# Reading an antibody interface through its replacements

The surface this antibody Fv covers spans two helices and the neighbouring loops and strands of its target, an AsnC/Lrp ligand binding domain-containing transcription regulator from the TACK group. It offers polar side chains, exposed backbone, small nonpolar patches and several positive charges.

Target sequence: MILVSACVLIRTSHGKFKEAVERIQQIKGVARVFPVLGRYDAVADVECPSISELGSTVVRISRLAGVVFTETLVEVQKQE

Starting antibody: VH: QVQLVQSGAEVKKPGASVKVSCKGSGYDFTDHFIHWVRQAPGQRLEWIGEISPLFGTARYNQKFKGRVTLTVDISASTAYMELSSLRSEDTAVYYCARLSGLFTQTFIWGQGTLVTVSS VL: DVVMTQSPLSLPVTPGEPASISCRSSQSLVDEDGDTDLNWYLQKPGQSPQLLIYGVSNRASGVPDRFSGSGSGTDFTLKISRVEAEDVGVYYCMQFLDLRMTFGQGTKVEIK

In silico complex, binder last:
């Protein structure tokens, strides 16, 4: 089965980092979430059966309390 | 293959403490919460709490608040449940569990650990 | 806490006959994804609980098709179309909304 893979870059509001990351960790389609340094506070690796489910997952992440901004980078699949 | 392997059976006296371990293998241990559940003889299963291995943050069933402590050792890929001030009604099989996958509603369970508190 | 209530608590059945177990939750089990967080387990004598049905109606791997689940919101049913001797044990419904699990009282199924 071919999965749609994406990387979601997440910026959290001050004081909400741990809470947001732990909630993201529980969202369907999120394979892992880890802290980063830089413009964003965390990165989530997302794997979904379809682009539609990826969209739902990204919306779920973006709507969490403490999530200020997200940017989604969808992996380009190479197929023969 | 994802597995949760628990420590062996324990016999304790009232008032003592017990610490049950749950070692995860076949996956990155920090990616999934570990839940703890118990079943006393002839009783329904009860949720004890959960812990995130990523930050070590735990959430507890209020029934056990003050007597249970959940911890993790990330380097050992192991979660621990410690129950203090043991009473005879704490005699039960204790299980750890995690969600089985990303889009499933199923859990992977440890084999269970029998804790016997002799009165 | 979400309270799960099963009926009946004891269910003697004749082999080959159908059986039906009801489970009711104190609140809706529909989560933020629109999935219903309700599973069924069977605990055979002397064994740990084993998953039968997940997400209301999906049979777990290796579970015979005589087992089926149905329901929505707060009311759920597990049916066994033709009970066999190996089906004896205690059946539990389990909710895991917000991953805080709670279980029904159990239904003991016996061959009479």
């Amino acid at each position: 089965m071919i999965l749609v893979s994406a990387c979601v870059l997440i910026r959290t509001s001050h004081g909400k980092f741990k809470e947001a990351v732990e909630r993201i960790q529980q969202i369907k389609g999120v394979a892992r979430v880890f802290p980063v340094l830089g413009r964003y506070d965390a990165v989530a690796d997302v794997e979904c059966p379809s682009i539609s489910e990826l969209g739902s997952t990204v919306v779920r992440i973006s709507r969490l309390a403490g999530v200020v901004f997200t940017e989604t980078l969808v992996e380009v699949q190479k197929q023969e | 293959q994802v597995q949760l392997v628990q420590s062996g059976a324990e016999v304790k006296k009232p008032g003592a403490s017990v610490k049950v371990s749950c070692k995860g293998s076949g996956y990155d241990f920090t990616d999934h919460f570990i839940h703890w559940v118990r079943q006393a003889p002839g009783q329904r299963l009860e949720w004890i709490g959960e812990i995130s291995p990523l930050f070590g943050t735990a959430r507890y069933n209020q029934k056990f608040k003050g007597r249970v402590t959940l911890t993790v050792d990330i380097s050992a890929s192991t979660a621990y449940m410690e129950l203090s001030s043991l009473r005879s009604e704490d005699t039960a099989v204790y299980y750890c569990a995690r969600l089985s996958g990303l889009f499933t509603q199923t859990f992977i369970w440890g084999q269970g650990t029998l804790v016997t508190v002799s009165s | 806490d979400v309270v799960m209530t099963q009926s009946p608590l004891s269910l003697p059945v004749t082999p080959g006959e159908p059986a039906s177990i009801s489970c009711r939750s104190s609140q809706s089990l529909v989560d933020e994804d629109g999935d219903t967080d309700l599973n069924w387990y069977l605990q055979k004598p002397g064994q740990s609980p084993q998953l039968l049905i997940y997400g209301v109606s999906n049979r777990a791997s290796g579970v015979p098709d005589r087992f089926s689940g149905s329901g929505s919101g707060t009311d759920f049913t597990l049916k066994i179309s033709r009970v066999e001797a190996e089906d004896v044990g205690v059946y539990y419904c389990m909710q895991f909304l917000d991953l805080r699990m709670t279980f029904g009282q159990g239904t003991k199924v016996e061959i009479k």

Binder residues are marked heavy-chain or light-chain, and unmarked residues belong to the target. Numbering is sequential along each chain. Every structure and binding verdict here is a prediction from a modelled interface, not a measurement. Each trial is compared with the parent sequence, the best design so far.

## Trial 1: heavy-chain F55I and T57A

Q: Is the effect of this pair on affinity positive, negative, or null?

A: Negative, by prediction. In the parent sequence, the phenylalanine rests against F17, K18, V21 and E22, and the threonine hydrogen-bonds to E22. Smaller side chains may give up both interactions, though the variant's pose is uncertain.

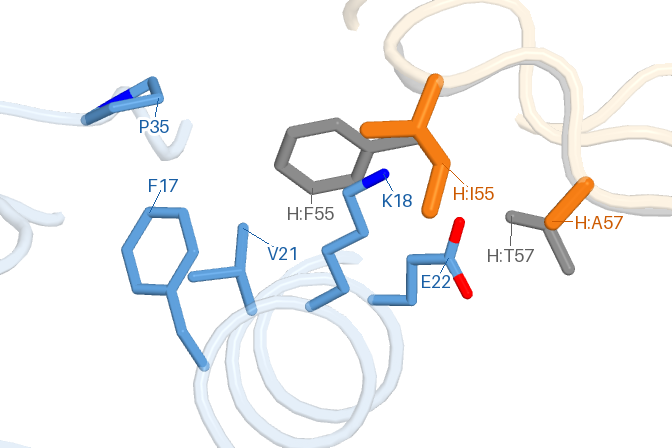
Heavy-chain F55I and T57A are overlaid on the parent pose near F17 and E22, with old side chains gray, new ones orange and target residues blue. Each close-up shows one of several predicted models, with close polar atoms joined by dashes; the text follows the consensus of the predictions, so the two can differ.

## Trial 2: heavy-chain F103L and light-chain D35W

Q: Should these replacements be avoided?

A: Yes, predicted binding drops. The phenylalanine lies against K28, G29, C48 and P49, while the aspartate forms a salt bridge with K28. No reliable pose emerges, but losing either the ring or the charge could matter.

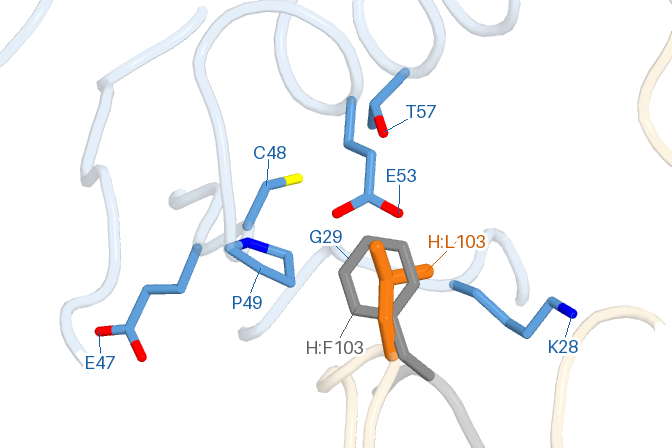
Heavy-chain F103L is shown near K28, G29 and P49.

## Trial 3: heavy-chain S52M

Q: Is this variant worth pursuing for binding?

A: No, it is predicted to bind worse. The small serine touches E22 and hydrogen-bonds to Q25. Methionine lacks the hydroxyl and may crowd the site, although its placement is unresolved.

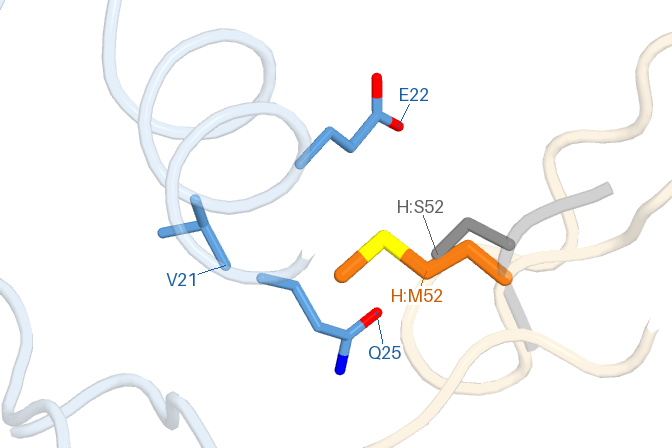
Heavy-chain S52M is shown with V21, E22 and Q25.

## Trial 4: heavy-chain L102T and light-chain D33F

Q: Could you help me understand how this pair affects recognition of the target?

A: Predicted recognition improves, and this becomes the parent sequence. Where leucine leaned on G29 and A31, threonine makes a backbone-to-backbone hydrogen bond with G29. The light-chain aspartate touched K28 and paired with R60; phenylalanine instead lies against I27 and R60, plausibly using their nonpolar portions.

Elsewhere, heavy-chain D31 gains a salt bridge with R32, while light-chain D31 loses one with K28. Neither replacement can be credited alone.

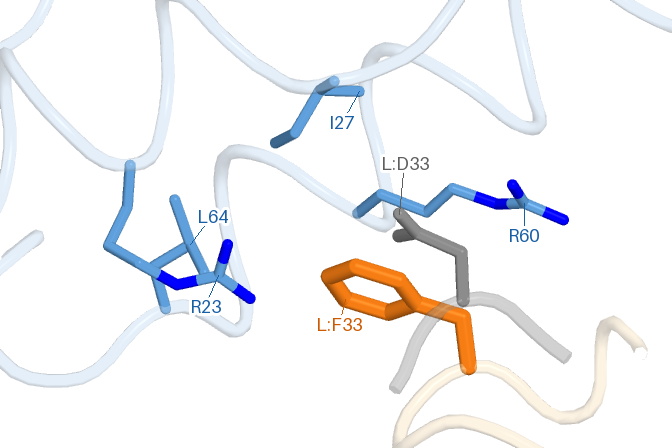
Light-chain D33F is shown near I27 and R60, with the old binder overlaid on the new pose.

## Trial 5: heavy-chain H32K and F33Q

Q: Suppose someone swapped these in. Would that be an upgrade for binding?

A: Yes, a predicted upgrade, and both carry forward. Histidine hydrogen-bonded to the A31 backbone; lysine reaches the backbones of Q25 and V30. Glutamine trades the ring's packing against E22, Q25 and Q26 for hydrogen bonds to Q25 and the E22 backbone. This polar stretch seems to suit flexible hydrogen-bond donors.

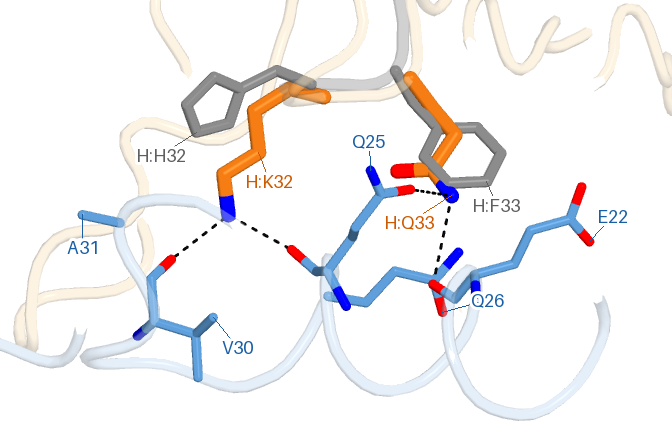
Heavy-chain H32K and F33Q are shown with E22, Q25 and V30.

## Trial 6: heavy-chain F55E and G101L

Q: Good or bad for binding?

A: Bad, with a large predicted loss and no dependable pose. Glutamate would put negative charge beside E22, where the ring covered F17 and V21. Leucine adds bulk where glycine only grazed G29, V30 and A31. Either could contribute.

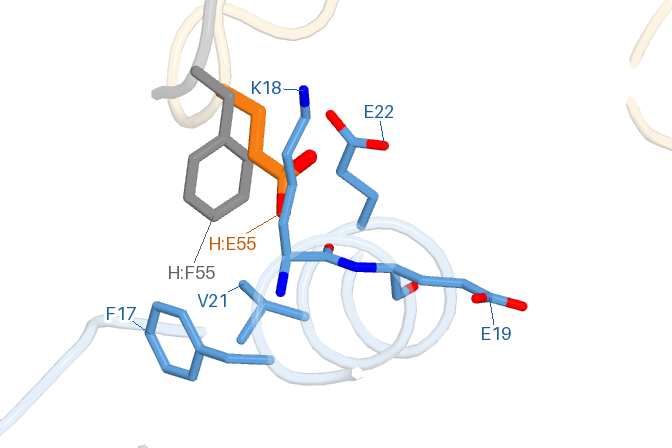
Heavy-chain F55E is overlaid on the parent pose near F17, V21 and E22.

## Trial 7: heavy-chain Q105V and light-chain F33Y

Q: Is their effect on affinity positive, negative, or null?

A: Strongly negative, as modelled. Valine still touches K28 but loses glutamine's hydrogen bond to the Q26 backbone. The light-chain ring, now bearing a hydroxyl, stays on R60 but leaves I27 and L64 for K28, S56 and T57. The cost may lie in abandoning those nonpolar partners, though the replacements are not separated.

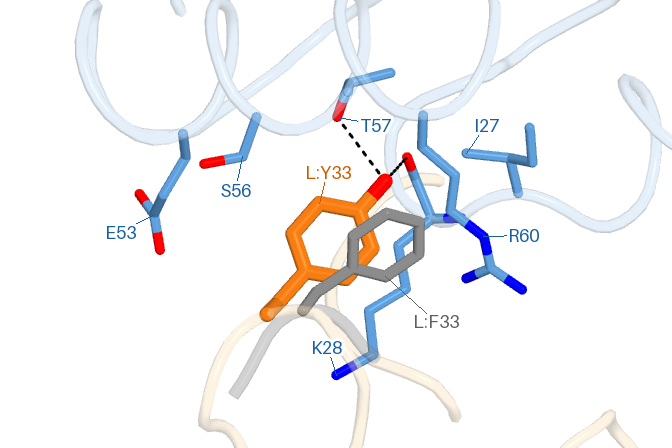
Light-chain F33Y is shown near I27, S56 and R60, with the old binder overlaid on the new pose.

## Trial 8: heavy-chain D31L

Q: Should this replacement be avoided?

A: Yes, predicted binding drops sharply. Leucine keeps the backbone hydrogen bond to Q25 and still touches R32, but cannot form aspartate's salt bridge. Heavy-chain D28 also loses its bridge to R32, suggesting that this arginine needs charged partners.

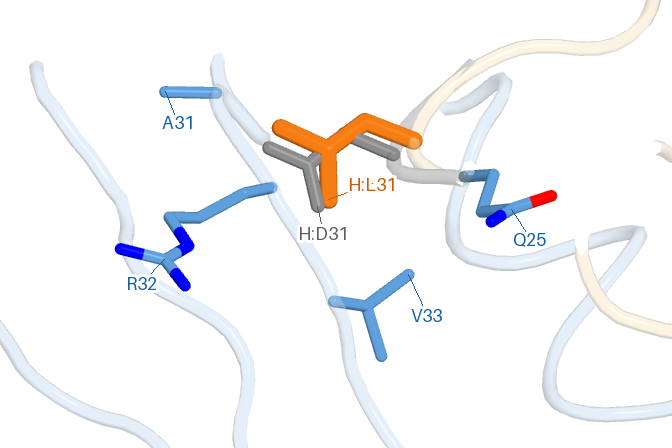
Heavy-chain D31L is shown beside Q25 and R32.

## Trial 9: heavy-chain S52H and G101R

Q: Is this variant worth pursuing for binding?

A: No, it is predicted to bind far worse. The original small residues made only glancing contacts. Histidine now hydrogen-bonds to Q26 and arginine brushes E47, but heavy-chain D31 and Q33 lose their bonds to Q25, and the latter also releases E22. The added bulk probably displaces these neighbours.

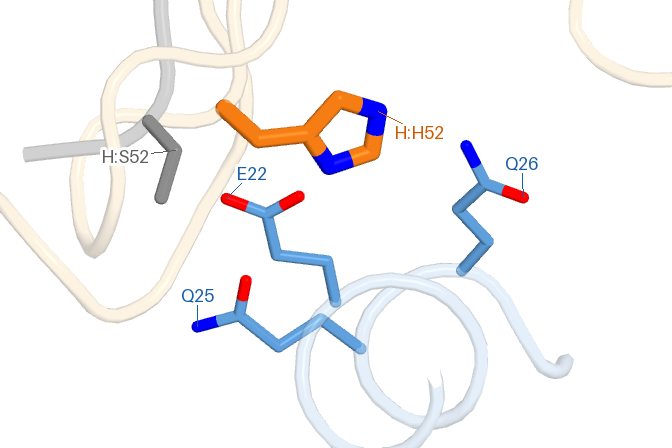
Heavy-chain S52H is shown with E22, Q25 and Q26.

## Trial 10: heavy-chain L54F and L99N

Q: What does this pair do to recognition of the target?

A: Predicted recognition suffers greatly. Phenylalanine meets P35 as leucine did, but asparagine scarcely reaches Q26, against which the other leucine rested. Heavy-chain T102 also loses its bond with G29, so its loop may be less well seated.

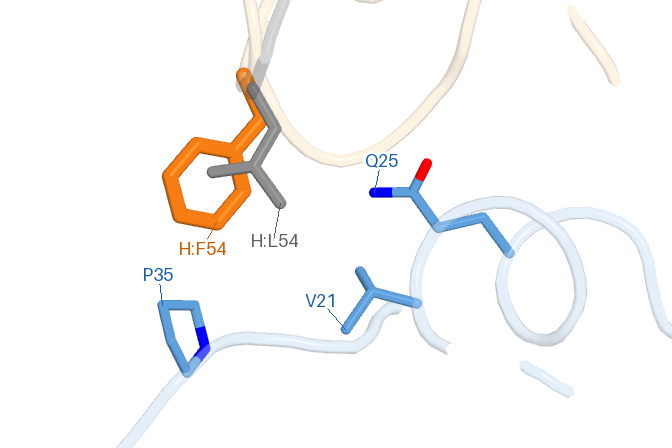
Heavy-chain L54F is shown near V21, Q25 and P35.

## Trial 11: heavy-chain G101L

Q: Suppose someone made only this replacement. Would binding get an upgrade?

A: No, a large predicted downgrade. Glycine skims G29, V30 and A31, whereas leucine finds no lasting contact. The contacts do not explain so large a loss; the loop may need glycine's compactness or backbone freedom.

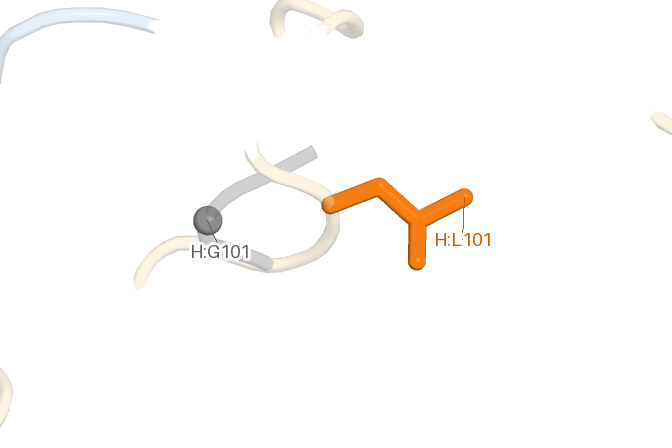
Heavy-chain G101L is shown in overlay, with no target residue close enough to draw.

## Trial 12: heavy-chain F103G

Q: Good or bad for binding?

A: Very bad, by prediction. The ring covered P49 and E53, while glycine merely grazes K28 and G29, and heavy-chain T102 loses its bond with G29. The ring probably both buries surface and steadies the loop.

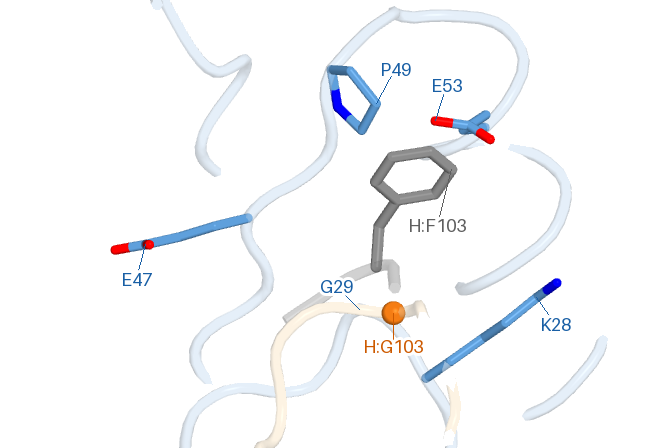
Heavy-chain F103G is shown with G29, P49 and E53.

## Trial 13: heavy-chain Q105P

Q: Is the effect on affinity positive, negative, or null?

A: About null, as computed, so the parent sequence stays. Proline gives up glutamine's contact with K28 and its bond to the Q26 backbone. These may be dispensable, or proline's rigidity may compensate.

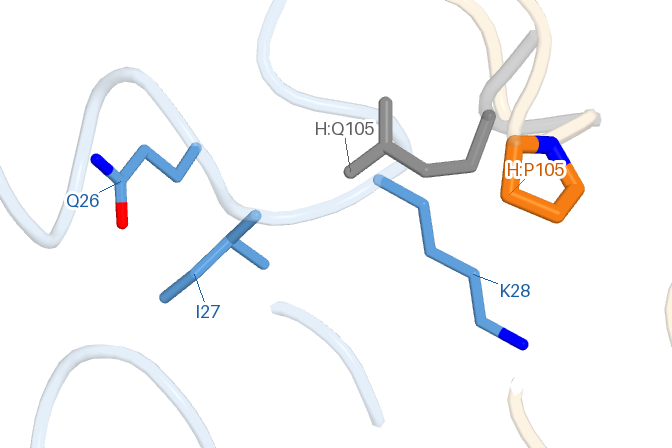
Heavy-chain Q105P is shown near Q26, I27 and K28.

## Trial 14: heavy-chain E50Y and T57R

Q: Should this pair be avoided?

A: Not necessarily; it is predicted to be roughly neutral, and is not kept. Tyrosine hydrogen-bonds to Q26, which glutamate hardly reached. Arginine turns threonine's hydrogen bond with E22 into a salt bridge. The cost of stripping water from these groups may cancel the gains.

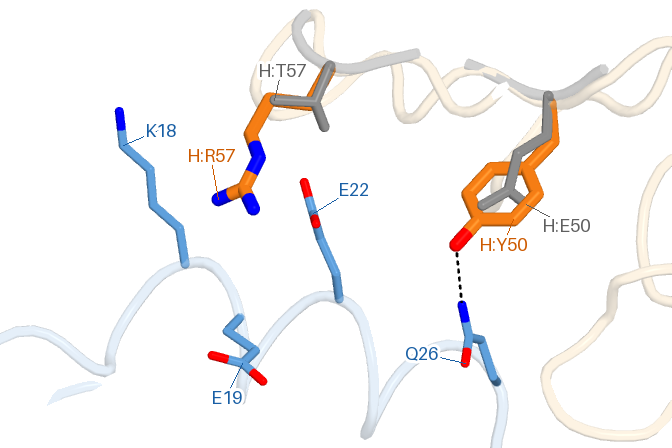
Heavy-chain E50Y and T57R are shown with K18, E22 and Q26.

## Trial 15: heavy-chain E50D

Q: Is this variant worth pursuing?

A: Not for binding, which is predicted to be essentially unchanged. The shorter aspartate loses a marginal contact with Q26 that apparently contributes little. The parent sequence stands.

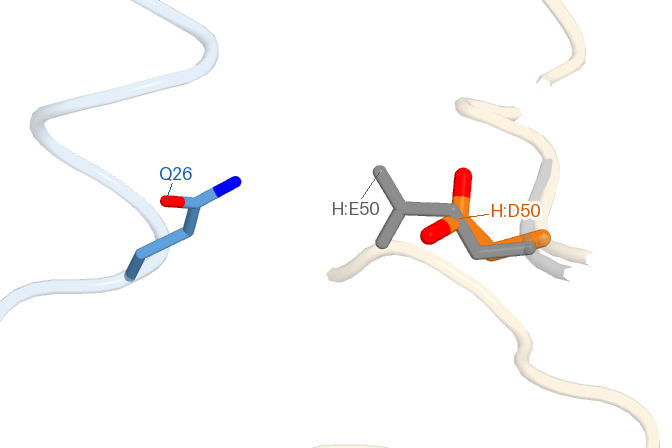
Heavy-chain E50D is shown near Q26.

## Trial 16: heavy-chain S52H and F103Y

Q: I wonder, how do these affect recognition of the target?

A: Modelled recognition suffers. Tyrosine adds K28, G29 and C48 to the ring's contacts, and histidine bonds to Q25 where serine only brushed E22. Yet heavy-chain Q33 loses its hydrogen bonds, as in trial 9, suggesting that histidine competes with it.

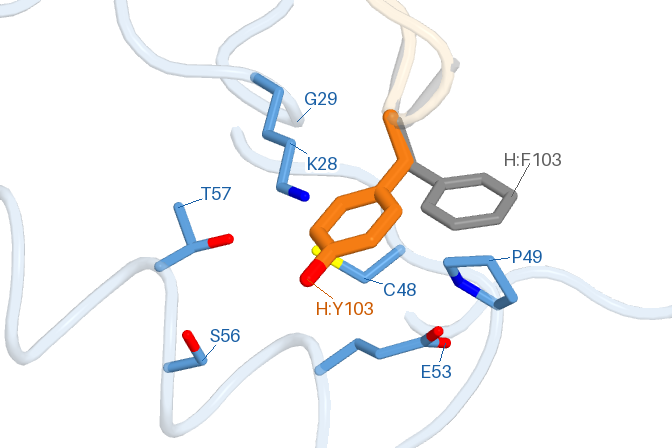
Heavy-chain F103Y is shown with K28, C48, P49 and E53.

## Trial 17: heavy-chain K32M and Q33Y

Q: Would swapping these in be an upgrade for binding?

A: No, a steep predicted downgrade. Methionine cannot donate lysine's hydrogen bonds to the Q25 and V30 backbones. Tyrosine bonds to E22 but only leans on Q25, losing glutamine's bond there. The thinner polar network is a likely cause.

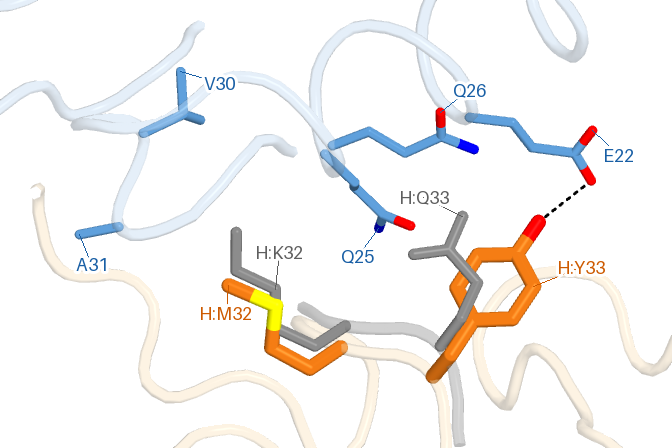
Heavy-chain K32M and Q33Y are shown near E22, Q25 and V30.

## Trial 18: light-chain V30D

Q: Good or bad for binding?

A: Good, by prediction, and it is kept. Neither valine nor aspartate holds a target contact, so the effect appears indirect. Heavy-chain Q33, S52 and F103 gain packing, while light-chain F33 leaves I27. Extra negative charge may suit a loop facing K28, R60 and R63.

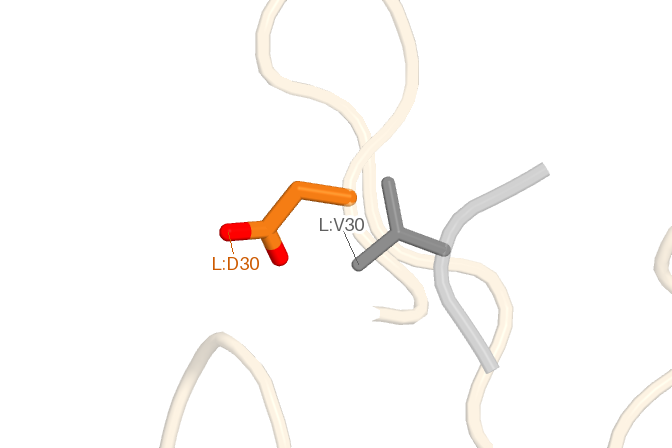
Light-chain V30D is shown with no target residue close enough to draw.

## Reading the whole interface

The best design overall combines heavy-chain H32K, F33Q and L102T with light-chain V30D and D33F. Its modelled interface is confident, and its predicted binding is far better than the start's.

Final antibody: VH: QVQLVQSGAEVKKPGASVKVSCKGSGYDFTDKQIHWVRQAPGQRLEWIGEISPLFGTARYNQKFKGRVTLTVDISASTAYMELSSLRSEDTAVYYCARLSGTFTQTFIWGQGTLVTVSS VL: DVVMTQSPLSLPVTPGEPASISCRSSQSLDDEFGDTDLNWYLQKPGQSPQLLIYGVSNRASGVPDRFSGSGSGTDFTLKISRVEAEDVGVYYCMQFLDLRMTFGQGTKVEIK

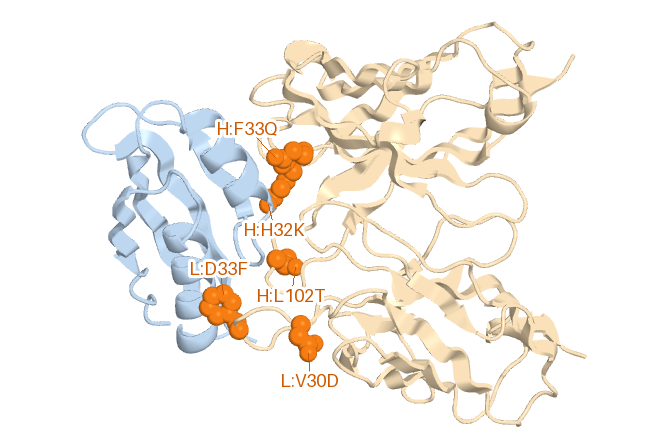
The whole complex shows the target in pale blue, the binder in pale orange and side chains that differ from the start as orange spheres.

The predictions favor acidic residues opposite the target's positive charges: heavy-chain D28 and D31 at R32, and light-chain D31, E32, D35 and D37 around the target's K28, R60 and R63. Along the stretch from E22 to V30, they favor hydrogen bonds from heavy-chain K32 and Q33 and the backbone of heavy-chain T102.

Packing comes from heavy-chain F55 against F17 and V21, heavy-chain L99 against Q26, heavy-chain F103 against P49, and light-chain F33 against V59 and R60, although several of these were changed only in pairs. Heavy-chain positions 50, 57 and 105 tolerate some replacements.

The predictions argue against enlarging heavy-chain S52 or G101, stripping the ring from heavy-chain F103, making heavy-chain D31 nonpolar, or adding contacts at the expense of a neighbour's hydrogen bonds.